Editing a minibinder against a Photobacterium DUF1311 protein

The target is a DUF1311 domain-containing protein from Photobacterium, and the sequence used here may be just one domain of it. The binder is a 65-residue miniprotein. All structures and effects described here come from structure prediction rather than measurement, so real binding may differ.

Target sequence: MSKLLTNVTLATAFLVPVFFSYANAAEPAGNSIVVQSCVENQNLDEQGLIHCYQQAEMTAKDQVFNLSGQGEHYKTSINKRCQQLEVQLKSNTTLIKSEKAAKIAACYANGWSNARDEVLNEKY

Starting binder sequence: MTLKEKFRQLIDLARSMPGSAKAVKVFNAVINAPAKGEFTEELYEKYLKKLEKIEAEYKAEQAAQ

Modelled complex:
Amino acid sequence: MSKLLTNVTLATAFLVPVFFSYANAAEPAGNSIVVQSCVENQNLDEQGLIHCYQQAEMTAKDQVFNLSGQGEHYKTSINKRCQQLEVQLKSNTTLIKSEKAAKIAACYANGWSNARDEVLNEKY
Amino acid sequence: MTLKEKFRQLIDLARSMPGSAKAVKVFNAVINAPAKGEFTEELYEKYLKKLEKIEAEYKAEQAAQ
Repeated sequence: MSKLLTNVTLATAFLVPVFFSYANAAEPAGNSIVVQSCVENQNLDEQGLIHCYQQAEMTAKDQVFNLSGQGEHYKTSINKRCQQLEVQLKSNTTLIKSEKAAKIAACYANGWSNARDEVLNEKY
Repeated sequence: MTLKEKFRQLIDLARSMPGSAKAVKVFNAVINAPAKGEFTEELYEKYLKKLEKIEAEYKAEQAAQ
């Protein structure tokens, strides 16, 4: 039971590209515009995509710290969630190393983008 | 509209154009301005004009596909 819930939680905790697909982009619950620009950039190879996600993470983190005094709280929450994903990916035998790295980078980029959206909704 | 409401309008307009690199640049340029006390009526009008142009281009690109 918990294995399926873990997999579903990963997918739904997501705001991950899979569940936050462009099929749902018309009415996003939060702002994923920066992460979407990474996904839609057809000129990026996988290493370029990882760097794009890392830049998106860094930008959103800075925005959260500028908008809110709760940046350390969000950091703890996001790190916990994305480290759990990293643990799950270690046992995965289907994905290659770079695909796992991209999923981890996306987790952080989406985590911080969602934190920013939450702060915006609370204050504005 | 209040400045707070104008700020939210700009952010929501930028967010309505997923995949637009130009909209992303405006979003990132504007988002910290209120917290820094730098969001003014003048800045609002500047970025609204930019986003309206970006939106016209975006919609034209979507229609052409």

The site on the target is mostly helical and draws on three stretches of the chain. One runs from I33 to E40, another includes T59, Q63, N66 and L67, and the third runs from R116 to the final residue, Y124, which lies beyond the helix. The starting binder meets this surface mainly through helix 1, with K4, F7 and R8, and helix 2, with V24, F27, N28, I31 and P34. Each design below is made from the current lead and compared with it, and the starting binder is the first lead.

Design 1 makes the edit I11H in binder helix 1, where I11 only grazes target L120. What does a histidine do here?

Prediction: The edit is deleterious. The model can no longer place the binder on the target with confidence. So light a contact does not explain the loss, though a polar ring may be a poor neighbor for leucine, or may disturb the binder's own packing.

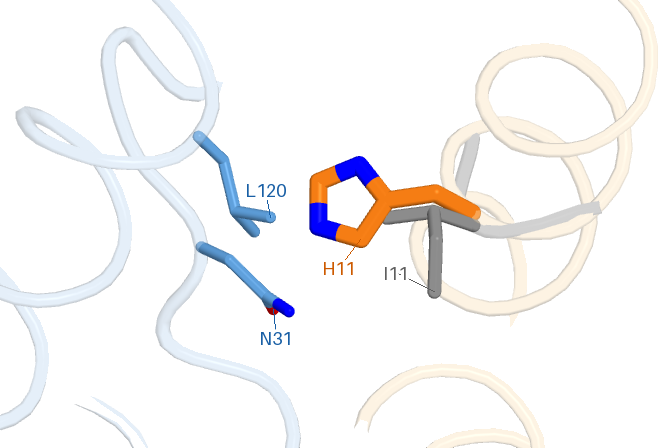
I11H near target N31 and L120, overlaid on the earlier pose, with the old side chain in gray, the new one in orange and target residues in blue. Throughout, dashed lines are the polar contacts of just the one model drawn; only those that persist from model to model count as bonds in the text.

Binder F27, in helix 2, rests against target I33 and R116. How does design 2 fare with F27Y, which adds a hydroxyl to the ring?

Prediction: The added hydroxyl is deleterious, and no reliable complex emerges. The ring itself is unchanged, so the likely trouble is at its tip, where a hydroxyl needs both room and a hydrogen-bond partner to make up for the water it sheds.

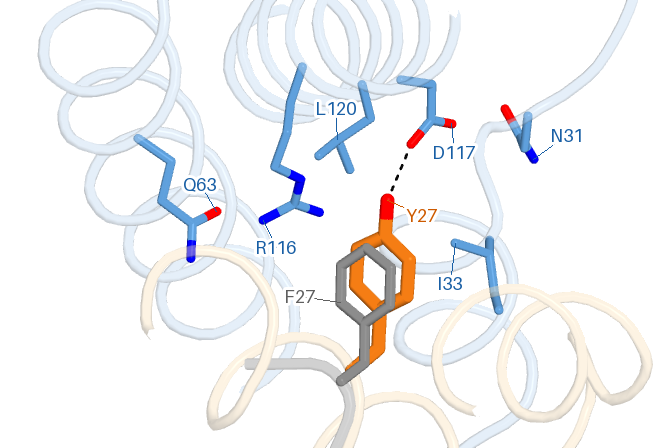
F27Y among target N31, I33, Q63, R116, D117 and L120.

In helix 1, binder R8 hydrogen-bonds to target N121 and to the backbone of Y124. What follows when design 3 introduces R8L?

Prediction: Leucine is deleterious and leaves the binding pose uncertain. It is shorter than arginine and has no side-chain donors, so it probably leaves the polar groups at the target's C-terminal end without their partner.

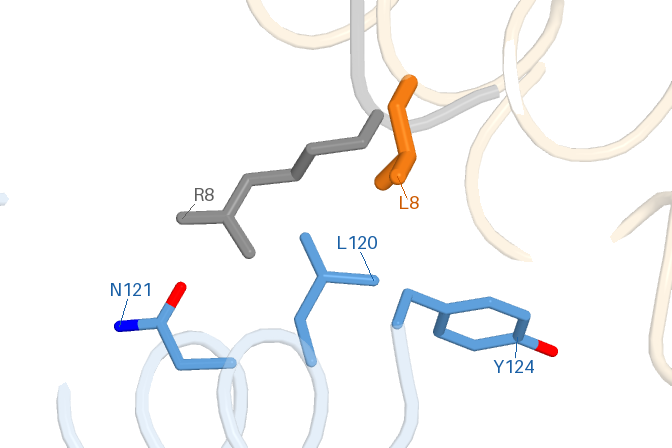
R8L beside target L120, N121 and Y124.

Design 4 carries N28H in helix 2, where the binder's asparagine hydrogen-bonds to target Q63. How does one polar side chain compare with another?

Prediction: The exchange is deleterious, with no dependable placement of the binder. Histidine can form hydrogen bonds, but its ring is bulkier and holds its donor and acceptor in different places. The pairing with Q63 may depend on the compact shape of asparagine.

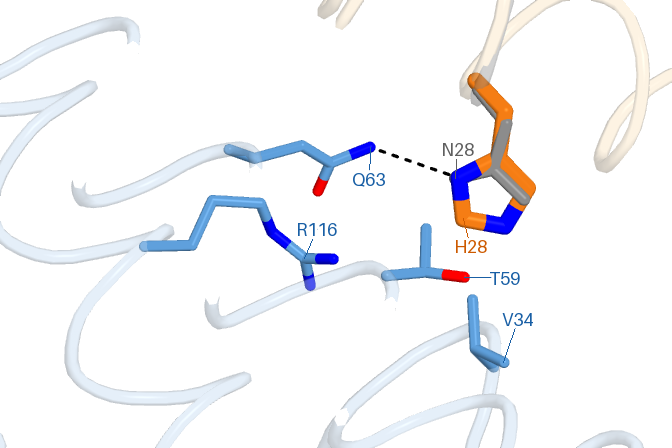
N28H with target V34, T59, Q63 and R116.

Binder K4, in helix 1, lies against target Y124 and donates a hydrogen bond to the backbone of K123. What is the effect of K4L in design 5?

Prediction: This edit is deleterious, and the model settles on no clear pose. Lysine offers both a hydrocarbon stem for the tyrosine and an amino group for the backbone. Leucine could supply only the nonpolar contact, which suggests that the charged tip matters.

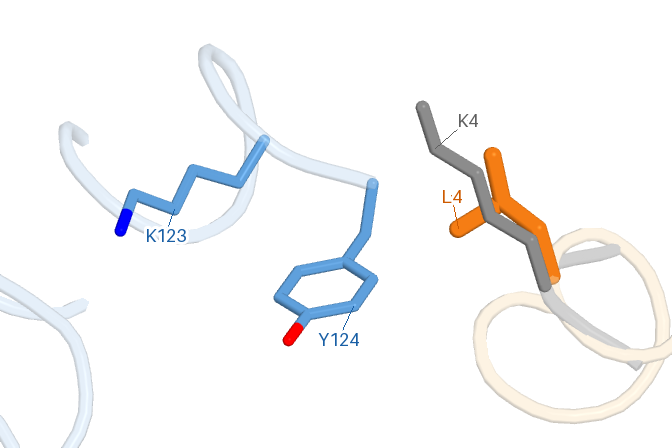
K4L near target K123 and Y124, overlaid on the earlier pose.

Design 6 combines G19N/N28Q. Binder G19 sits in a loop and brushes target Q36 and E40, while N28 is the partner of target Q63. What do the two amides do together?

Prediction: The pair is deleterious, and the complex loses its well-defined arrangement. Glutamine may be too long to reproduce the bond to Q63, or the loop may need the flexibility of glycine. Neither edit is tested alone, so the cause stays open.

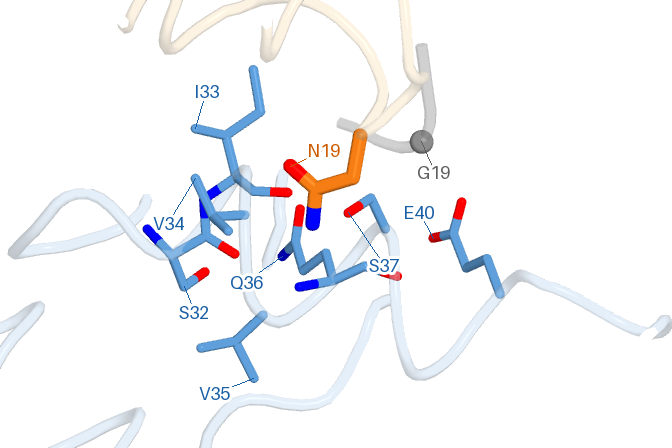
G19N beside target residues S32 through S37 and E40, overlaid on the earlier pose.

In design 7 the edits are K4E/I31F. Binder K4 engages target K123 and Y124, and I31, in helix 2, nestles among target Q63, L67, R116 and L120. What comes of reversing a charge and enlarging a hydrophobic side chain?

Prediction: Together the edits are deleterious and yield no trustworthy pose. Glutamate cannot donate the backbone hydrogen bond that lysine makes, and phenylalanine may crowd a space that fits isoleucine. Either or both could be responsible.

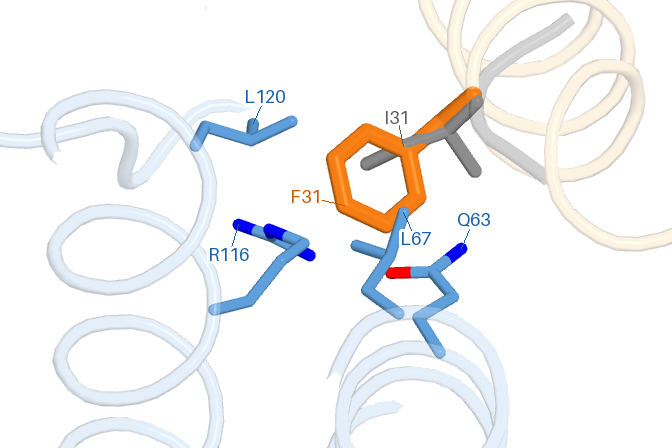
I31F among target Q63, L67, R116 and L120, overlaid on the earlier pose.

Binder A35, in helix 2, makes only faint contact with target N66, L67 and Y124. How does A35D play out in design 8?

Prediction: Aspartate is deleterious here, and the binder's position becomes uncertain. A carboxylate may be costly to hold near leucine and tyrosine, and aspartate also favors a helix less than alanine does. A faint contact evidently need not mean a freely changeable position.

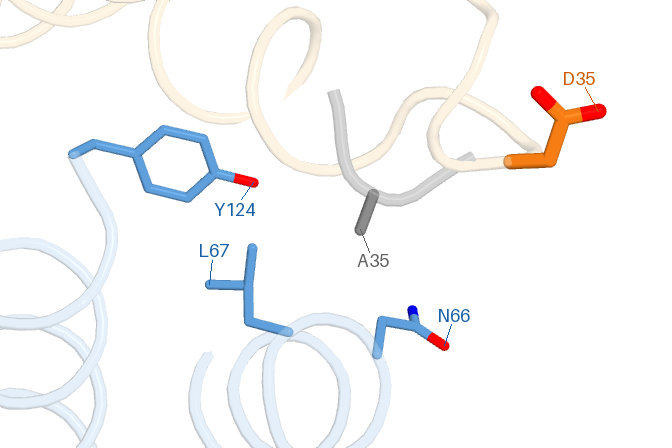
A35D near target N66, L67 and Y124, overlaid on the earlier pose.

Design 9 pairs R15F/I31E. Binder R15, in helix 1, skims target N31 and I33, while I31 fills the space bounded by target Q63, L67, R116 and L120. What happens when one position loses a charge and the other gains one?

Prediction: The combination is deleterious, with no convincing docked structure. Placing a charge against two leucines is a plausible cause, but this design cannot separate that from the effect of the new aromatic ring.

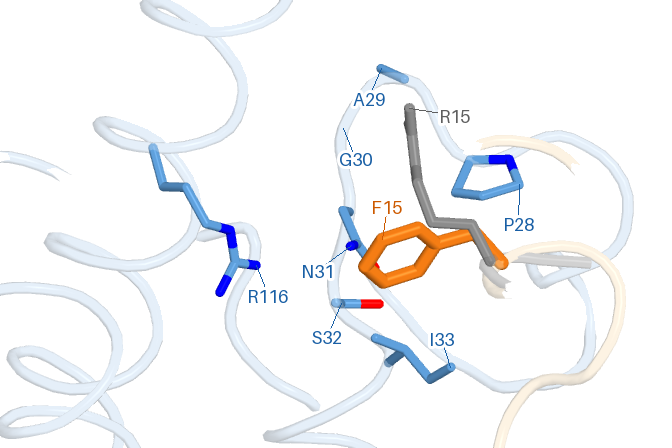
R15F near target P28 through I33 and R116, overlaid on the earlier pose.

Design 10 makes I31E alone, so the isoleucine's neighbors on the target are again Q63, L67, R116 and L120. What does glutamate do by itself?

Prediction: It is deleterious, and the pose is again unresolved. Any attraction to target R116 apparently fails to repay the loss of hydrophobic packing. This edit is enough to account for design 9, which therefore says little about R15F.

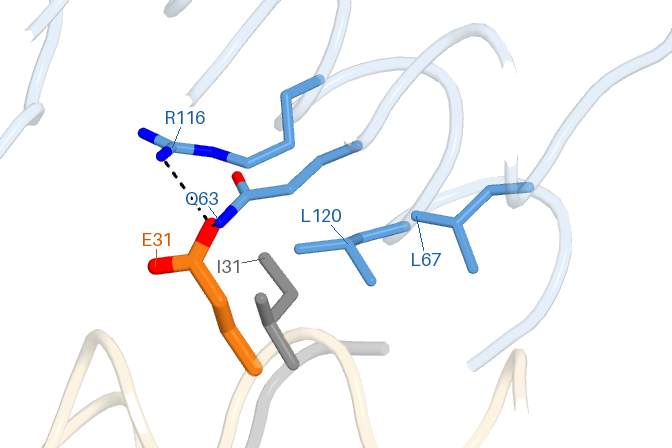
I31E among target Q63, L67, R116 and L120.

With R8I, design 11 returns to the binder arginine that bonds to target N121 and the Y124 backbone. How does a beta-branched side chain perform?

Prediction: Isoleucine is deleterious, leaving the model unsure where the binder sits. Two differently shaped aliphatic residues now give the same result, which points to the reach and hydrogen bonding of arginine as the missing features.

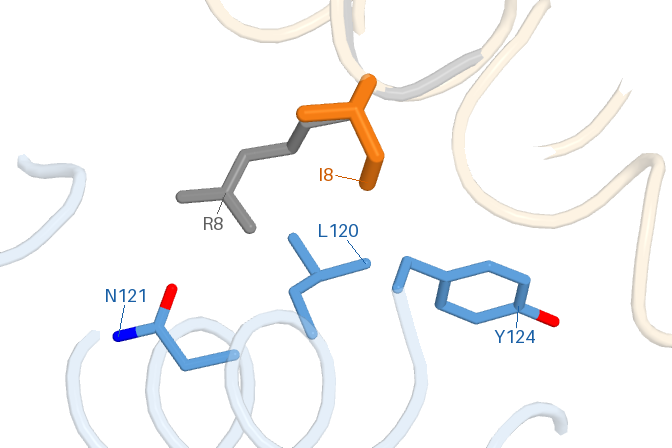
R8I beside target L120, N121 and Y124, overlaid on the earlier pose.

Binder P34, in helix 2, leans on the target's Y124. What does design 12 show with P34H?

Prediction: The edit is strongly beneficial, and this design becomes the current lead. H34 keeps the packing against Y124 and adds a hydrogen bond to it. Elsewhere, binder R8 now packs against Y124, R15 hydrogen-bonds to target N121, and F27 reaches target V34, although I31 loses its contact with R116. The gain may come from a longer side chain that engages Y124 more fully, from removing a proline that constrains the helix, or from both.

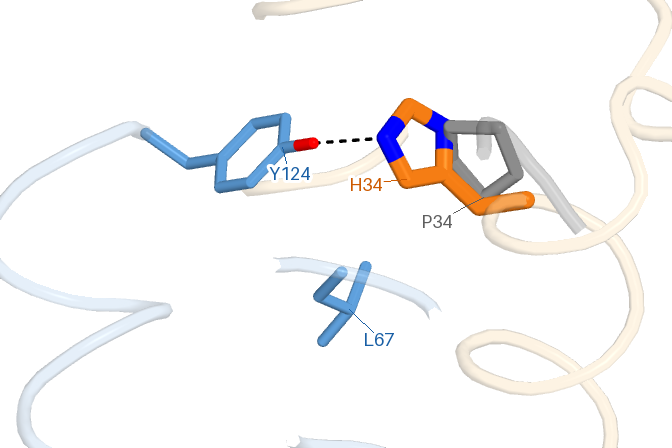
P34H with target L67 and Y124, the old binder overlaid on the new pose.

Design 13 adds F7Y/F27Y to the lead carrying H34. Binder F7, in helix 1, lies against target L120 and Y124, and F27 now contacts target I33, V34 and R116. What do two extra hydroxyls do in this setting?

Prediction: They are strongly deleterious, and the binder has no secure pose. Both rings face largely nonpolar surfaces, where a hydroxyl may find no partner. F27Y is already unfavorable alone in design 2 and could explain the result, so the effect of F7Y is unknown.

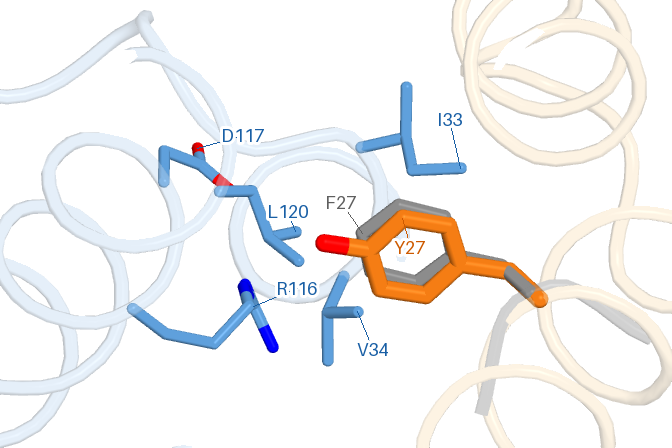
F27Y among target I33, V34, R116, D117 and L120, overlaid on the earlier pose.

In the current lead, binder R15 forms a salt bridge with target D117 and a hydrogen bond with N121, while H34 both packs against and bonds to target Y124. How does design 14, R15Q/H34M, compare?

Prediction: The pair is beneficial, and both edits carry forward into a new lead. Q15 only lightly touches target I33 and D117. M34 keeps the packing against Y124 without the hydrogen bond, and binder R8 loses its bond to the Y124 backbone. These contacts do not explain the gain, and neither edit can take the credit alone. Methionine may mold well to the tyrosine ring; in any case, neither the salt bridge nor the histidine's hydrogen bond appears essential.

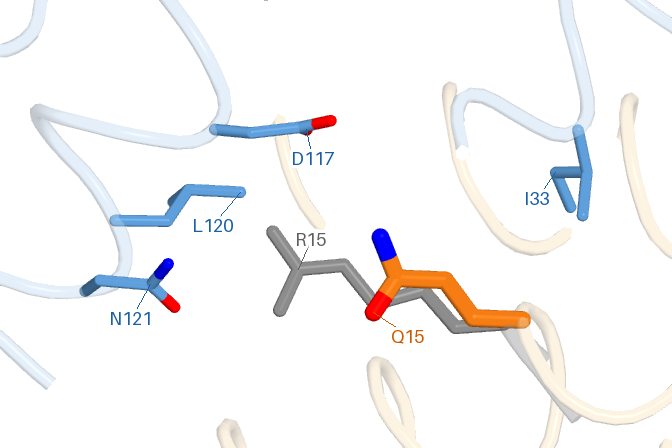
R15Q near target I33, D117, L120 and N121.

Binder A21, in helix 2, has no consistent contact with the target. What is the result of A21E in design 15?

Prediction: The edit is neutral, so the lead keeps alanine. E21 just reaches target N41. The position probably lies at the rim of the interface, where a charge can stay in water at little cost and to little advantage.

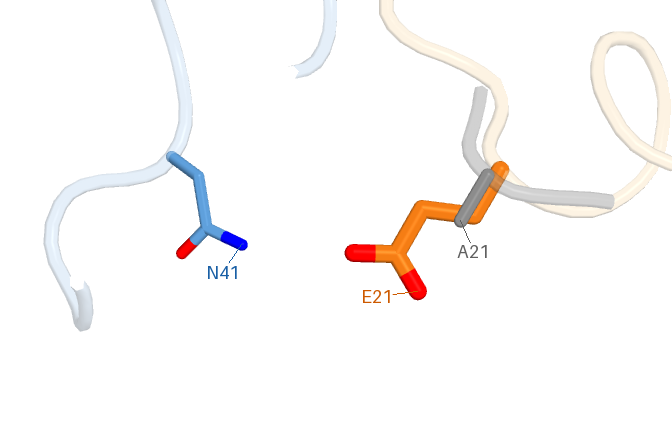
A21E near target N41.

Design 16 removes a side chain with V24G. In helix 2 of the lead, V24 sits against target I33 and V34. How does the interface respond?

Prediction: The effect is neutral, and the lead retains valine. G24 hardly meets I33 and V34, and binder F27 loses its contact with V34, while N28 gains packing against target T59. A small rearrangement may offset the loss, suggesting that the valine is dispensable in this background.

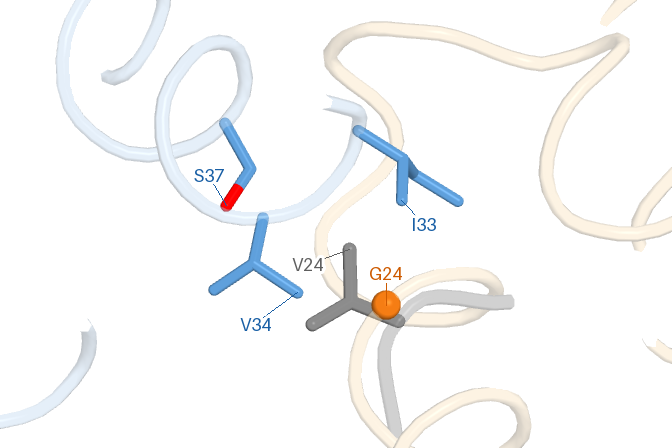
V24G with target I33, V34 and S37.

The best design overall is design 14, which differs from the start by R15Q/P34M. It is predicted to be far better than the starting binder, and its interface is modelled with confidence.

Final binder sequence: MTLKEKFRQLIDLAQSMPGSAKAVKVFNAVINAMAKGEFTEELYEKYLKKLEKIEAEYKAEQAAQ

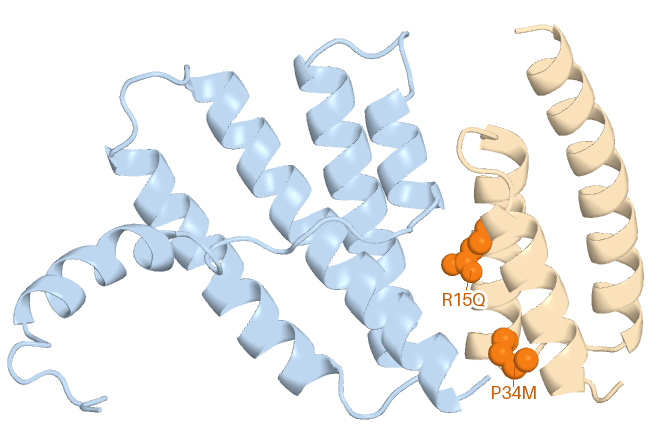
The whole final complex, with the target in pale blue, the binder in pale orange and the side chains that differ from the start as orange spheres.

The predictions favor a binder that surrounds the target's terminal Y124, here with K4, F7, R8 and M34. At binder position 34, histidine is clearly preferred to proline, and methionine serves well alongside Q15. Positions 4 and 8 favor long, positively charged donors: K4 bonds to the backbone of target K123, and R8 to N121 and the backbone of L120. Aliphatic replacements at either position are best avoided.

Nonpolar packing carries much of the remainder, with binder F7 on target L120, F27 on I33, V34 and R116, I31 on Q63 and L120, and A35 on L67. Target Q63 also takes hydrogen bonds from binder N28 and N32. The predictions argue against tyrosine at 27, acidic residues at 31 and 35, and histidine at 11 and 28, although those single edits are tested only on the starting binder, whose pose may be easily upset. Glutamate at 21 and glycine at 24 are tolerated in the final background, with no predicted gain.